# Designing a minibinder for a phage terminase small subunit

The target is a P27 family phage terminase small subunit from Lactobacillaceae.

Target sequence: MGVLNQKKMREELLSKINSDSQIEIEKVERYCLLVKHFAAIERKVGNNNLVVVKNGSQEYWKVNPGISEMNKINAQLINLGKDMGLSAPPGSIQGDDYGAGDLV

Starting binder: GALERLNRELERIIREGGPDAAERIERILRELEREGRRIERALERVEEEYRRRGISAGYQAAFEYKYPLFTIKLIAAKAQAALKNIERAQ

Folding the sequences together gives this model.
Amino acid sequence: MGVLNQKKMREELLSKINSDSQIEIEKVERYCLLVKHFAAIERKVGNNNLVVVKNGSQEYWKVNPGISEMNKINAQLINLGKDMGLSAPPGSIQGDDYGAGDLV
Amino acid sequence: GALERLNRELERIIREGGPDAAERIERILRELEREGRRIERALERVEEEYRRRGISAGYQAAFEYKYPLFTIKLIAAKAQAALKNIERAQ
Repeated sequence: MGVLNQKKMREELLSKINSDSQIEIEKVERYCLLVKHFAAIERKVGNNNLVVVKNGSQEYWKVNPGISEMNKINAQLINLGKDMGLSAPPGSIQGDDYGAGDLV
Repeated sequence: GALERLNRELERIIREGGPDAAERIERILRELEREGRRIERALERVEEEYRRRGISAGYQAAFEYKYPLFTIKLIAAKAQAALKNIERAQ
């Protein structure tokens, strides 16, 4: 993803929805906020995919919680964008086993 | 899908352990790498076109096509953490 432009993104999204619906306006605001949060978490995590947790004298490794949060936000953005009728990509990747927004 | 299967297999290995757990996890990491390269090549072909359609289309396309790559990153991190924890237990 390139440089984030929140103002232009919001303006474009607002132009694509039913502007008489407060619910649709709220969806746009939520989408923009989630993109901002995703970018902020991505910057915080950087290249540190793992963290060490100490429990008394023992140490163990776990996934950086930021990665899990980014994955959840990504799924929310995909679903919210589809709900708002944003363009689906061409079928070149659609139909792969990787289903957007669904990881059990 | 393939990533769900790999994730379930990884979680089973971590839960059960055993003397060959590290080798099995390393095989999962190699499968994840192969899938990642395949998806990256596919993504390169479409991302630029969608970005040209508009900023919102570019963001949506990026999240939809990068989601499998990000899912791979999550599973790989779980696998790498498991390997480090196995090393410390030995």

All structures and outcomes here are a model's predictions, plausible but untested by experiment.

1. What does K84A do on the binder's third helix? The mutant ranks lower, so the start remains the working design. Lysine lies against target L50 and W61, whereas alanine reaches only W61. The lysine's long carbon stem probably serves as a hydrophobic cover for this patch.

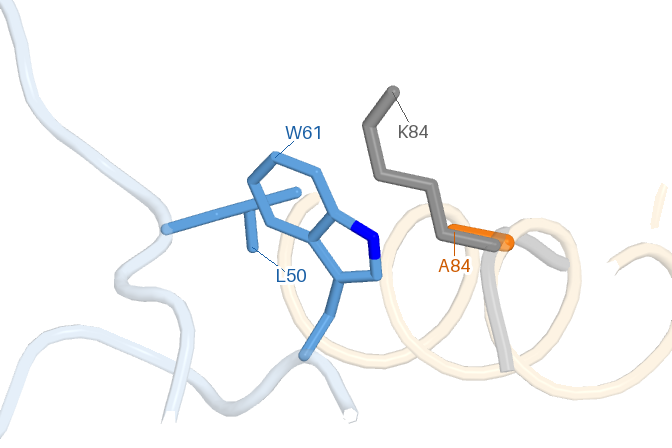
K84A beside target L50 and W61, with the old side chain gray, the new one orange and target residues blue. Throughout, dashed lines are the polar contacts of just the one model drawn; the description keeps to bonds found in a majority of the models.

2. How does the charge reversal E35K fare on the second helix? It ranks higher and becomes the working design. Glutamate's hydrogen bond to target Y98 goes, and lysine finds no lasting partner. The benefit may be electrostatic, since the target's nearby tail carries acidic residues such as D102.

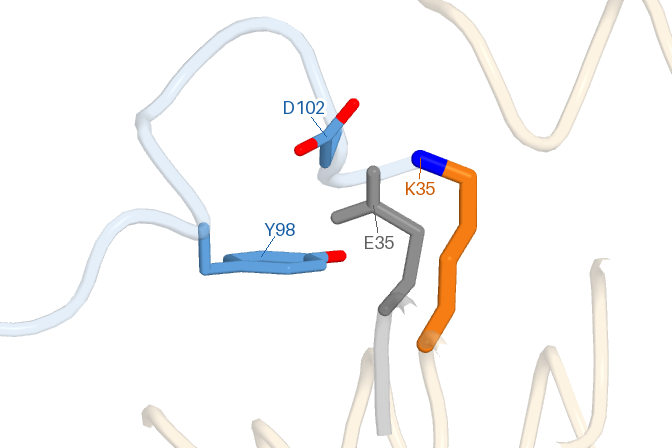
E35K with target Y98 and D102.

3. What happens with L3Y/S56Y/K84W, which puts aromatics on the first and third helices? The modelled interaction gets weaker. Binder Y3 adds target L103, and W84 keeps the lysine's partners. Binder Y56, however, rests against target K8 and gives up serine's side-chain hydrogen bonds to E12 and K16. That is a plausible cost, though the mutations cannot be judged separately.

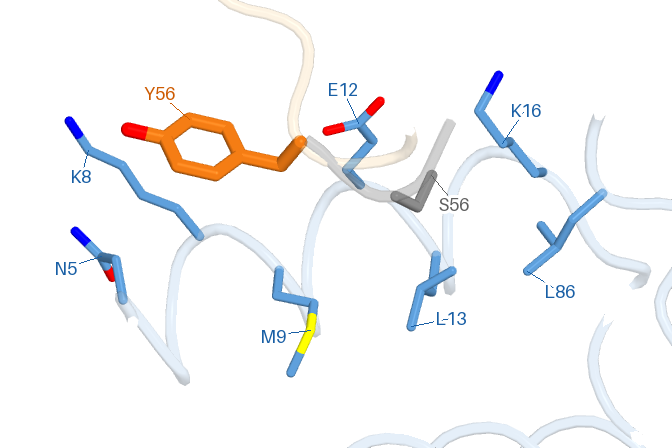
S56Y among target K8, E12, L13 and K16.

4. How does the third helix respond to K84P? This mutant is expected to be a weaker binder. Proline holds neither target L50 nor W61, and its lack of a backbone amide hydrogen may disturb the helix. As with alanine, the long side chain seems to be missed.

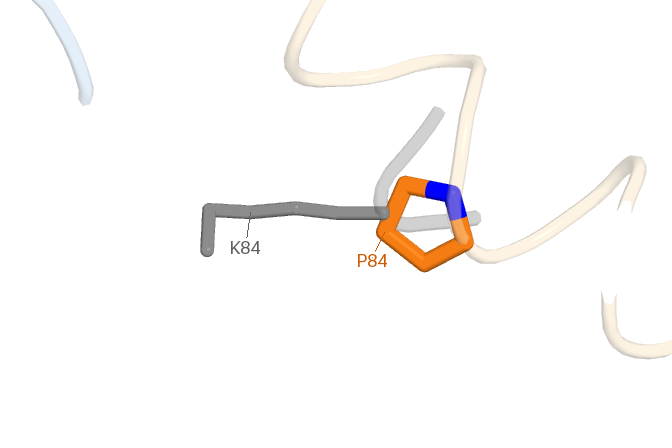
K84P, with the old binder laid onto the new pose.

5. What about E49L/G54K/Y67M, spanning the second helix, a loop and the third helix? The combination ranks lower. Binder position 49 stays clear of the target, while K54 brings a positive charge near target K16. Binder M67 retains target A75 and I78 but loses N71, N74 and V104. Repulsion, thinner packing or the loss of a flexible glycine could each contribute.

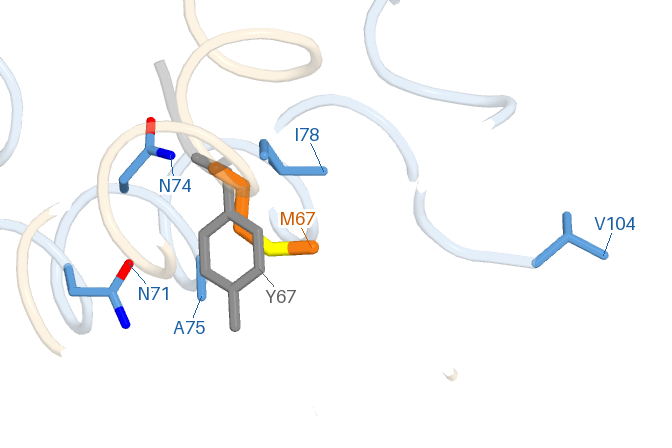
Y67M with target N71, N74, A75, I78 and V104.

6. What comes of E47F/E49M/R53E on the second helix? The modelled interaction weakens. Binder F47 gains target M1, M49 remains unengaged, and E53 loses arginine's faint contact with target E12. These contacts do not readily explain the result, although a negative charge near E12 may be unfavorable.

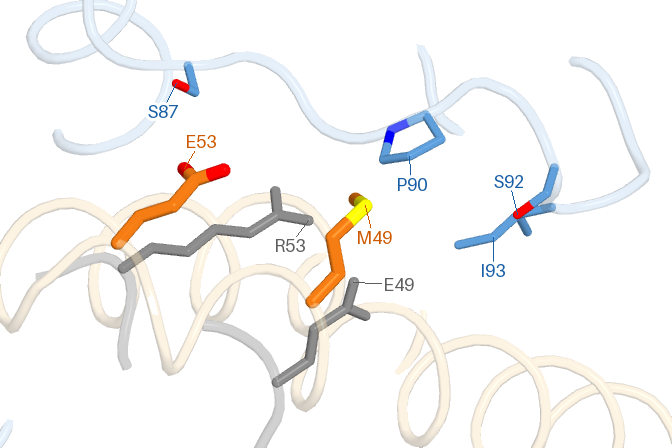
R53E and E49M with target S87, P90, S92 and I93.

7. What is the effect of F70V, midway along the third helix? The mutant ranks far higher and is carried forward. Valine keeps phenylalanine's partners, target F38 and M70, and also meets N71, while binder Y67 gains a backbone hydrogen bond with target N74. The smaller side chain may let the helix seat more snugly.

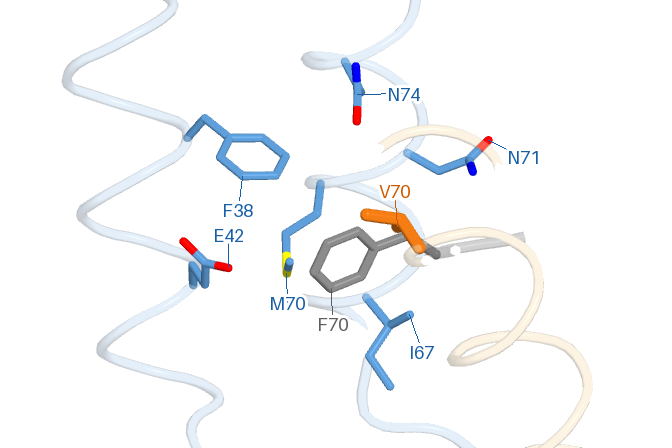
F70V among target F38, M70, N71 and N74.

8. Does I55N, at the start of the third helix, make a difference? The ranking hardly moves, and isoleucine stays. Asparagine only grazes target E12 and K16, giving up isoleucine's contact with K8 and M9 and its backbone hydrogen bond to E12. Those interactions apparently count for little here.

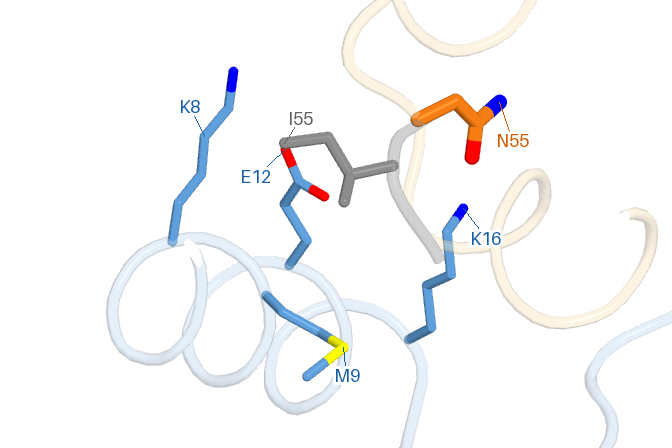
I55N with target K8, M9, E12 and K16.

9. What follows when P68I replaces the third helix's proline? The modelled interaction is essentially unchanged, and the mutation is not kept. Proline has no stable partner in the working design, while isoleucine reaches target A100, L103 and V104. This tail may be too mobile to reward contact, or the lost hydrogen bond from binder Q60 to target Y31 may offset the gain.

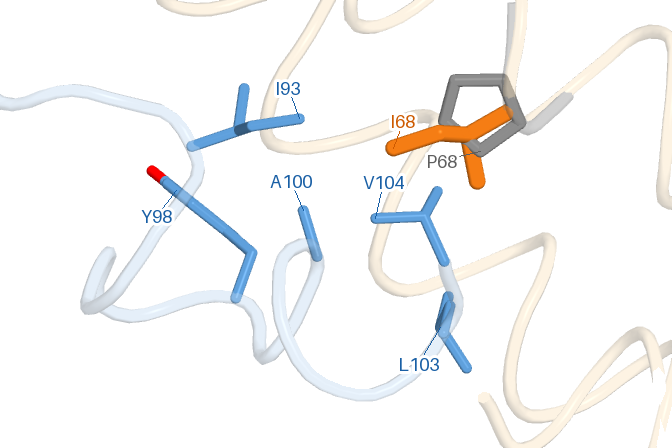
P68I with target A100, L103 and V104.

10. How does A2L perform at the tip of the first helix? It ranks about level, so alanine remains. Leucine meets target L103 where alanine has no regular contact, again suggesting that extra packing against the tail adds little.

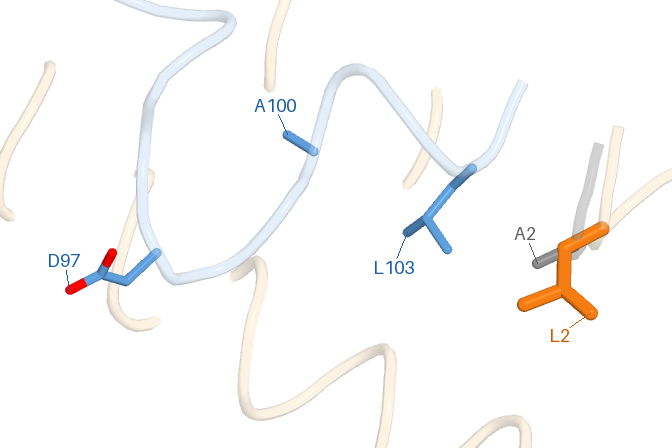
A2L with target D97, A100 and L103.

11. What does R51M change on the second helix? Predicted binding is about the same, and arginine is retained. Neither side chain engages the target consistently in this comparison. New contacts elsewhere, including binder A61 and E64 against target P89, bring no evident benefit.

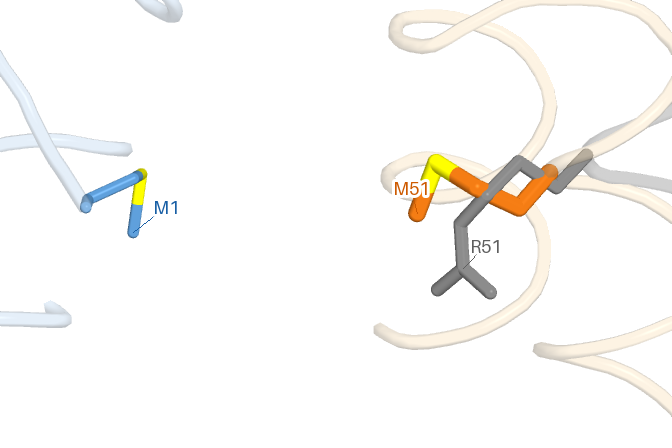
R51M with target M1.

12. Where does Y67L, on the third helix, rank? It roughly ties with the working design, which keeps tyrosine. Leucine lets go of target N71 and A75 but still lies against N74 and I78 and preserves the backbone hydrogen bond with N74. These shared interactions may be the ones that matter.

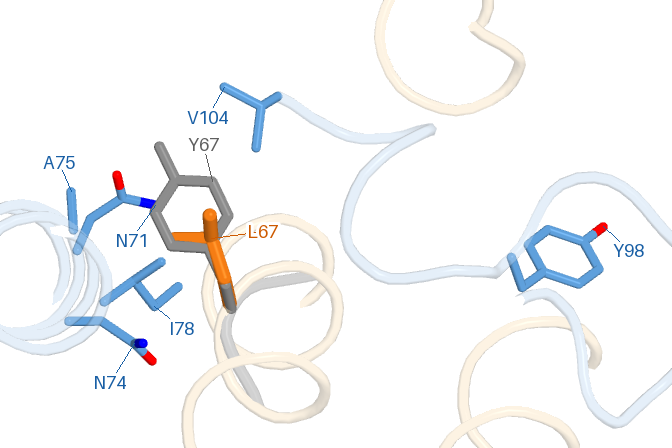
Y67L with target N71, N74, A75 and I78.

13. How does Y65L/A77Y/R88N play out along the third helix? The mutant is expected to be a far weaker binder. Binder L65 trades target I93 and L103 for Y98, and N88 loses arginine's salt bridge and hydrogen bond to target E59. Where binder A77 touches only target V63, tyrosine also reaches N49, L50 and I67. This mutant alone cannot show which change is responsible.

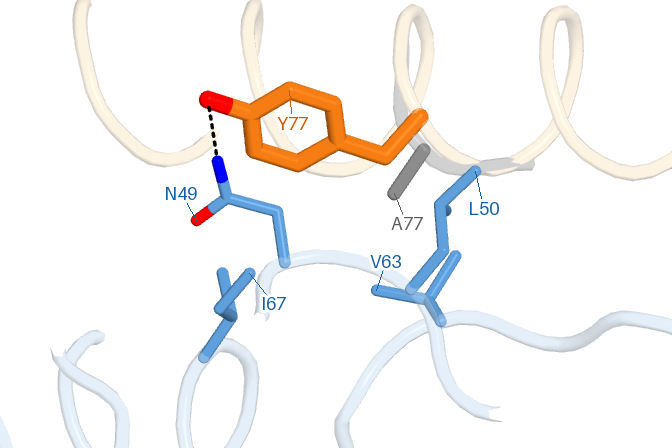
A77Y in the triple mutant, with target N49, L50, V63 and I67.

14. What does A77Y do by itself? It ranks far lower, so this mutation suffices for a large drop. Tyrosine makes the same added contacts and hydrogen bonds to target N49, but binder K73 loses its own bond to N49 and its contact with target I67. The ring seems to crowd a tight site and displace a useful neighbor.

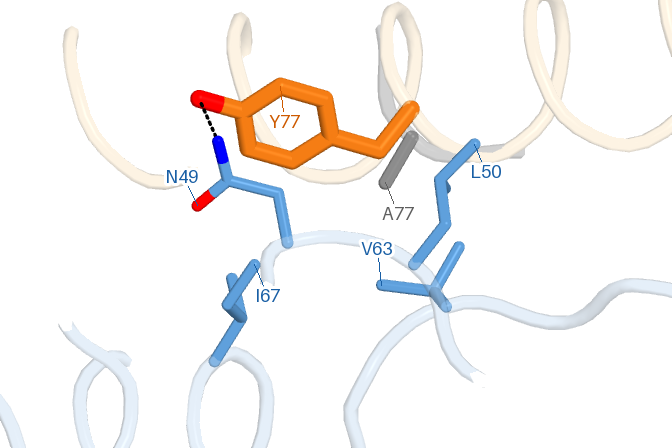
A77Y alone, with target N49, L50, V63 and I67.

15. What results from Y50I/Y59I/A62F, on either side of the turn between the second and third helices? The modelled interaction gets stronger, and all three join the working design. Binder position 50 switches from target P89 to V3. Binder I59 keeps target L4 and M9 and adds Y31, while shedding M1 and a hydrogen bond to the N5 backbone. Binder F62 covers target L4 as well as alanine's partner M1. Together they probably cradle the target's hydrophobic N-terminus better.

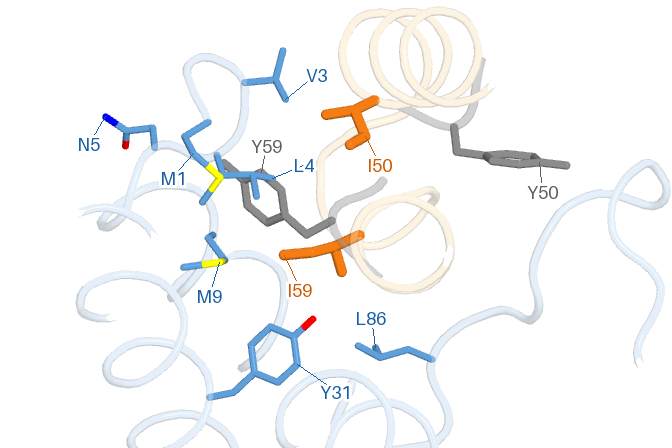
Y59I and Y50I with target M1, V3, L4, M9 and Y31.

16. How does F63V compare, on the third helix? It ranks lower. Phenylalanine spans target L4, V35, F38 and L77, whereas valine reaches only L77 and I78, and the backbone hydrogen bonds from binder positions 63 and 67 to target N74 disappear. Unlike position 70, this site appears to need a large side chain to fill it.

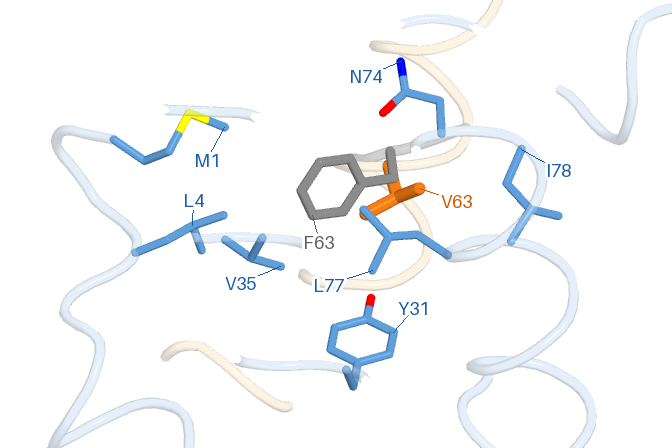
F63V among target L4, V35, N74, L77 and I78.

17. Does Q80K, farther along the same helix, alter the picture? The modelled interaction holds about steady, and glutamine stays. Glutamine rests against target L50 while lysine merely brushes it, suggesting that this contact is of minor importance.

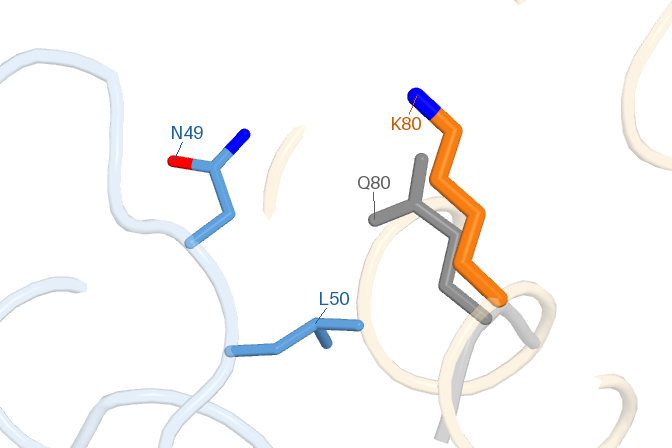
Q80K with target N49 and L50.

18. What does I55V do at the start of the third helix? It ranks much the same and is not adopted. Valine loses target L4 and K8 but keeps M9 and the backbone hydrogen bond to E12, while binder S56 regains a hydrogen bond to target E12. As with asparagine, the position looks tolerant.

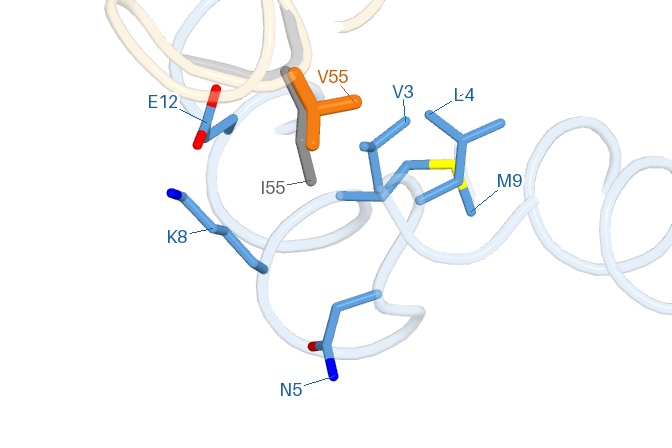
I55V with target L4, K8, M9 and E12.

The best design overall carries E35K/Y50I/Y59I/A62F/F70V. It ranks far higher than the start, and its interface is predicted with confidence.

Final binder: GALERLNRELERIIREGGPDAAERIERILRELERKGRRIERALERVEEEIRRRGISAGIQAFFEYKYPLVTIKLIAAKAQAALKNIERAQ

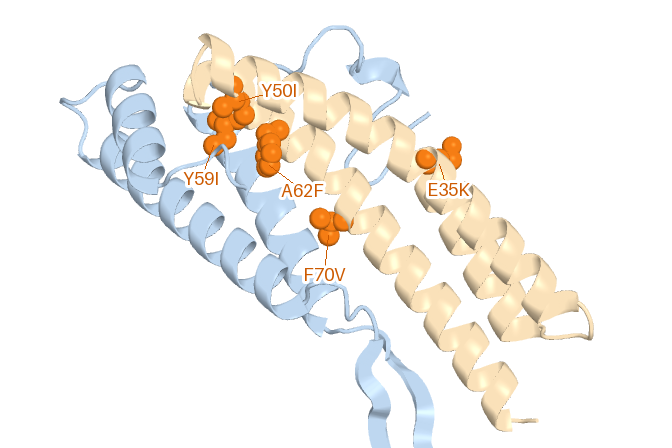
The final complex, with the target pale blue, the binder pale orange and side chains that differ from the start as orange spheres.

For this target, the predictions favor an interface carried by the binder's third helix, with side chains sized to each site. Position 63 does better with a large aromatic against target V35, F38 and L77, position 70 with a compact valine beside target F38, M70 and N71, and position 77 with a small alanine, which leaves binder K73 its bond to target N49. The hydrophobic set of binder I50, I59 and F62 is favored as a group around the target's N-terminus. Lysine is preferred at position 84, where it reaches across target L50 and W61, and at position 35, near the acidic tail.

The predictions argue against a bulky ring at binder position 77, a small side chain at 63, and alanine or proline at 84. They allow some freedom at 55 and 80, accept leucine at 67, and give little reward for extra hydrophobic contact with the target's tail.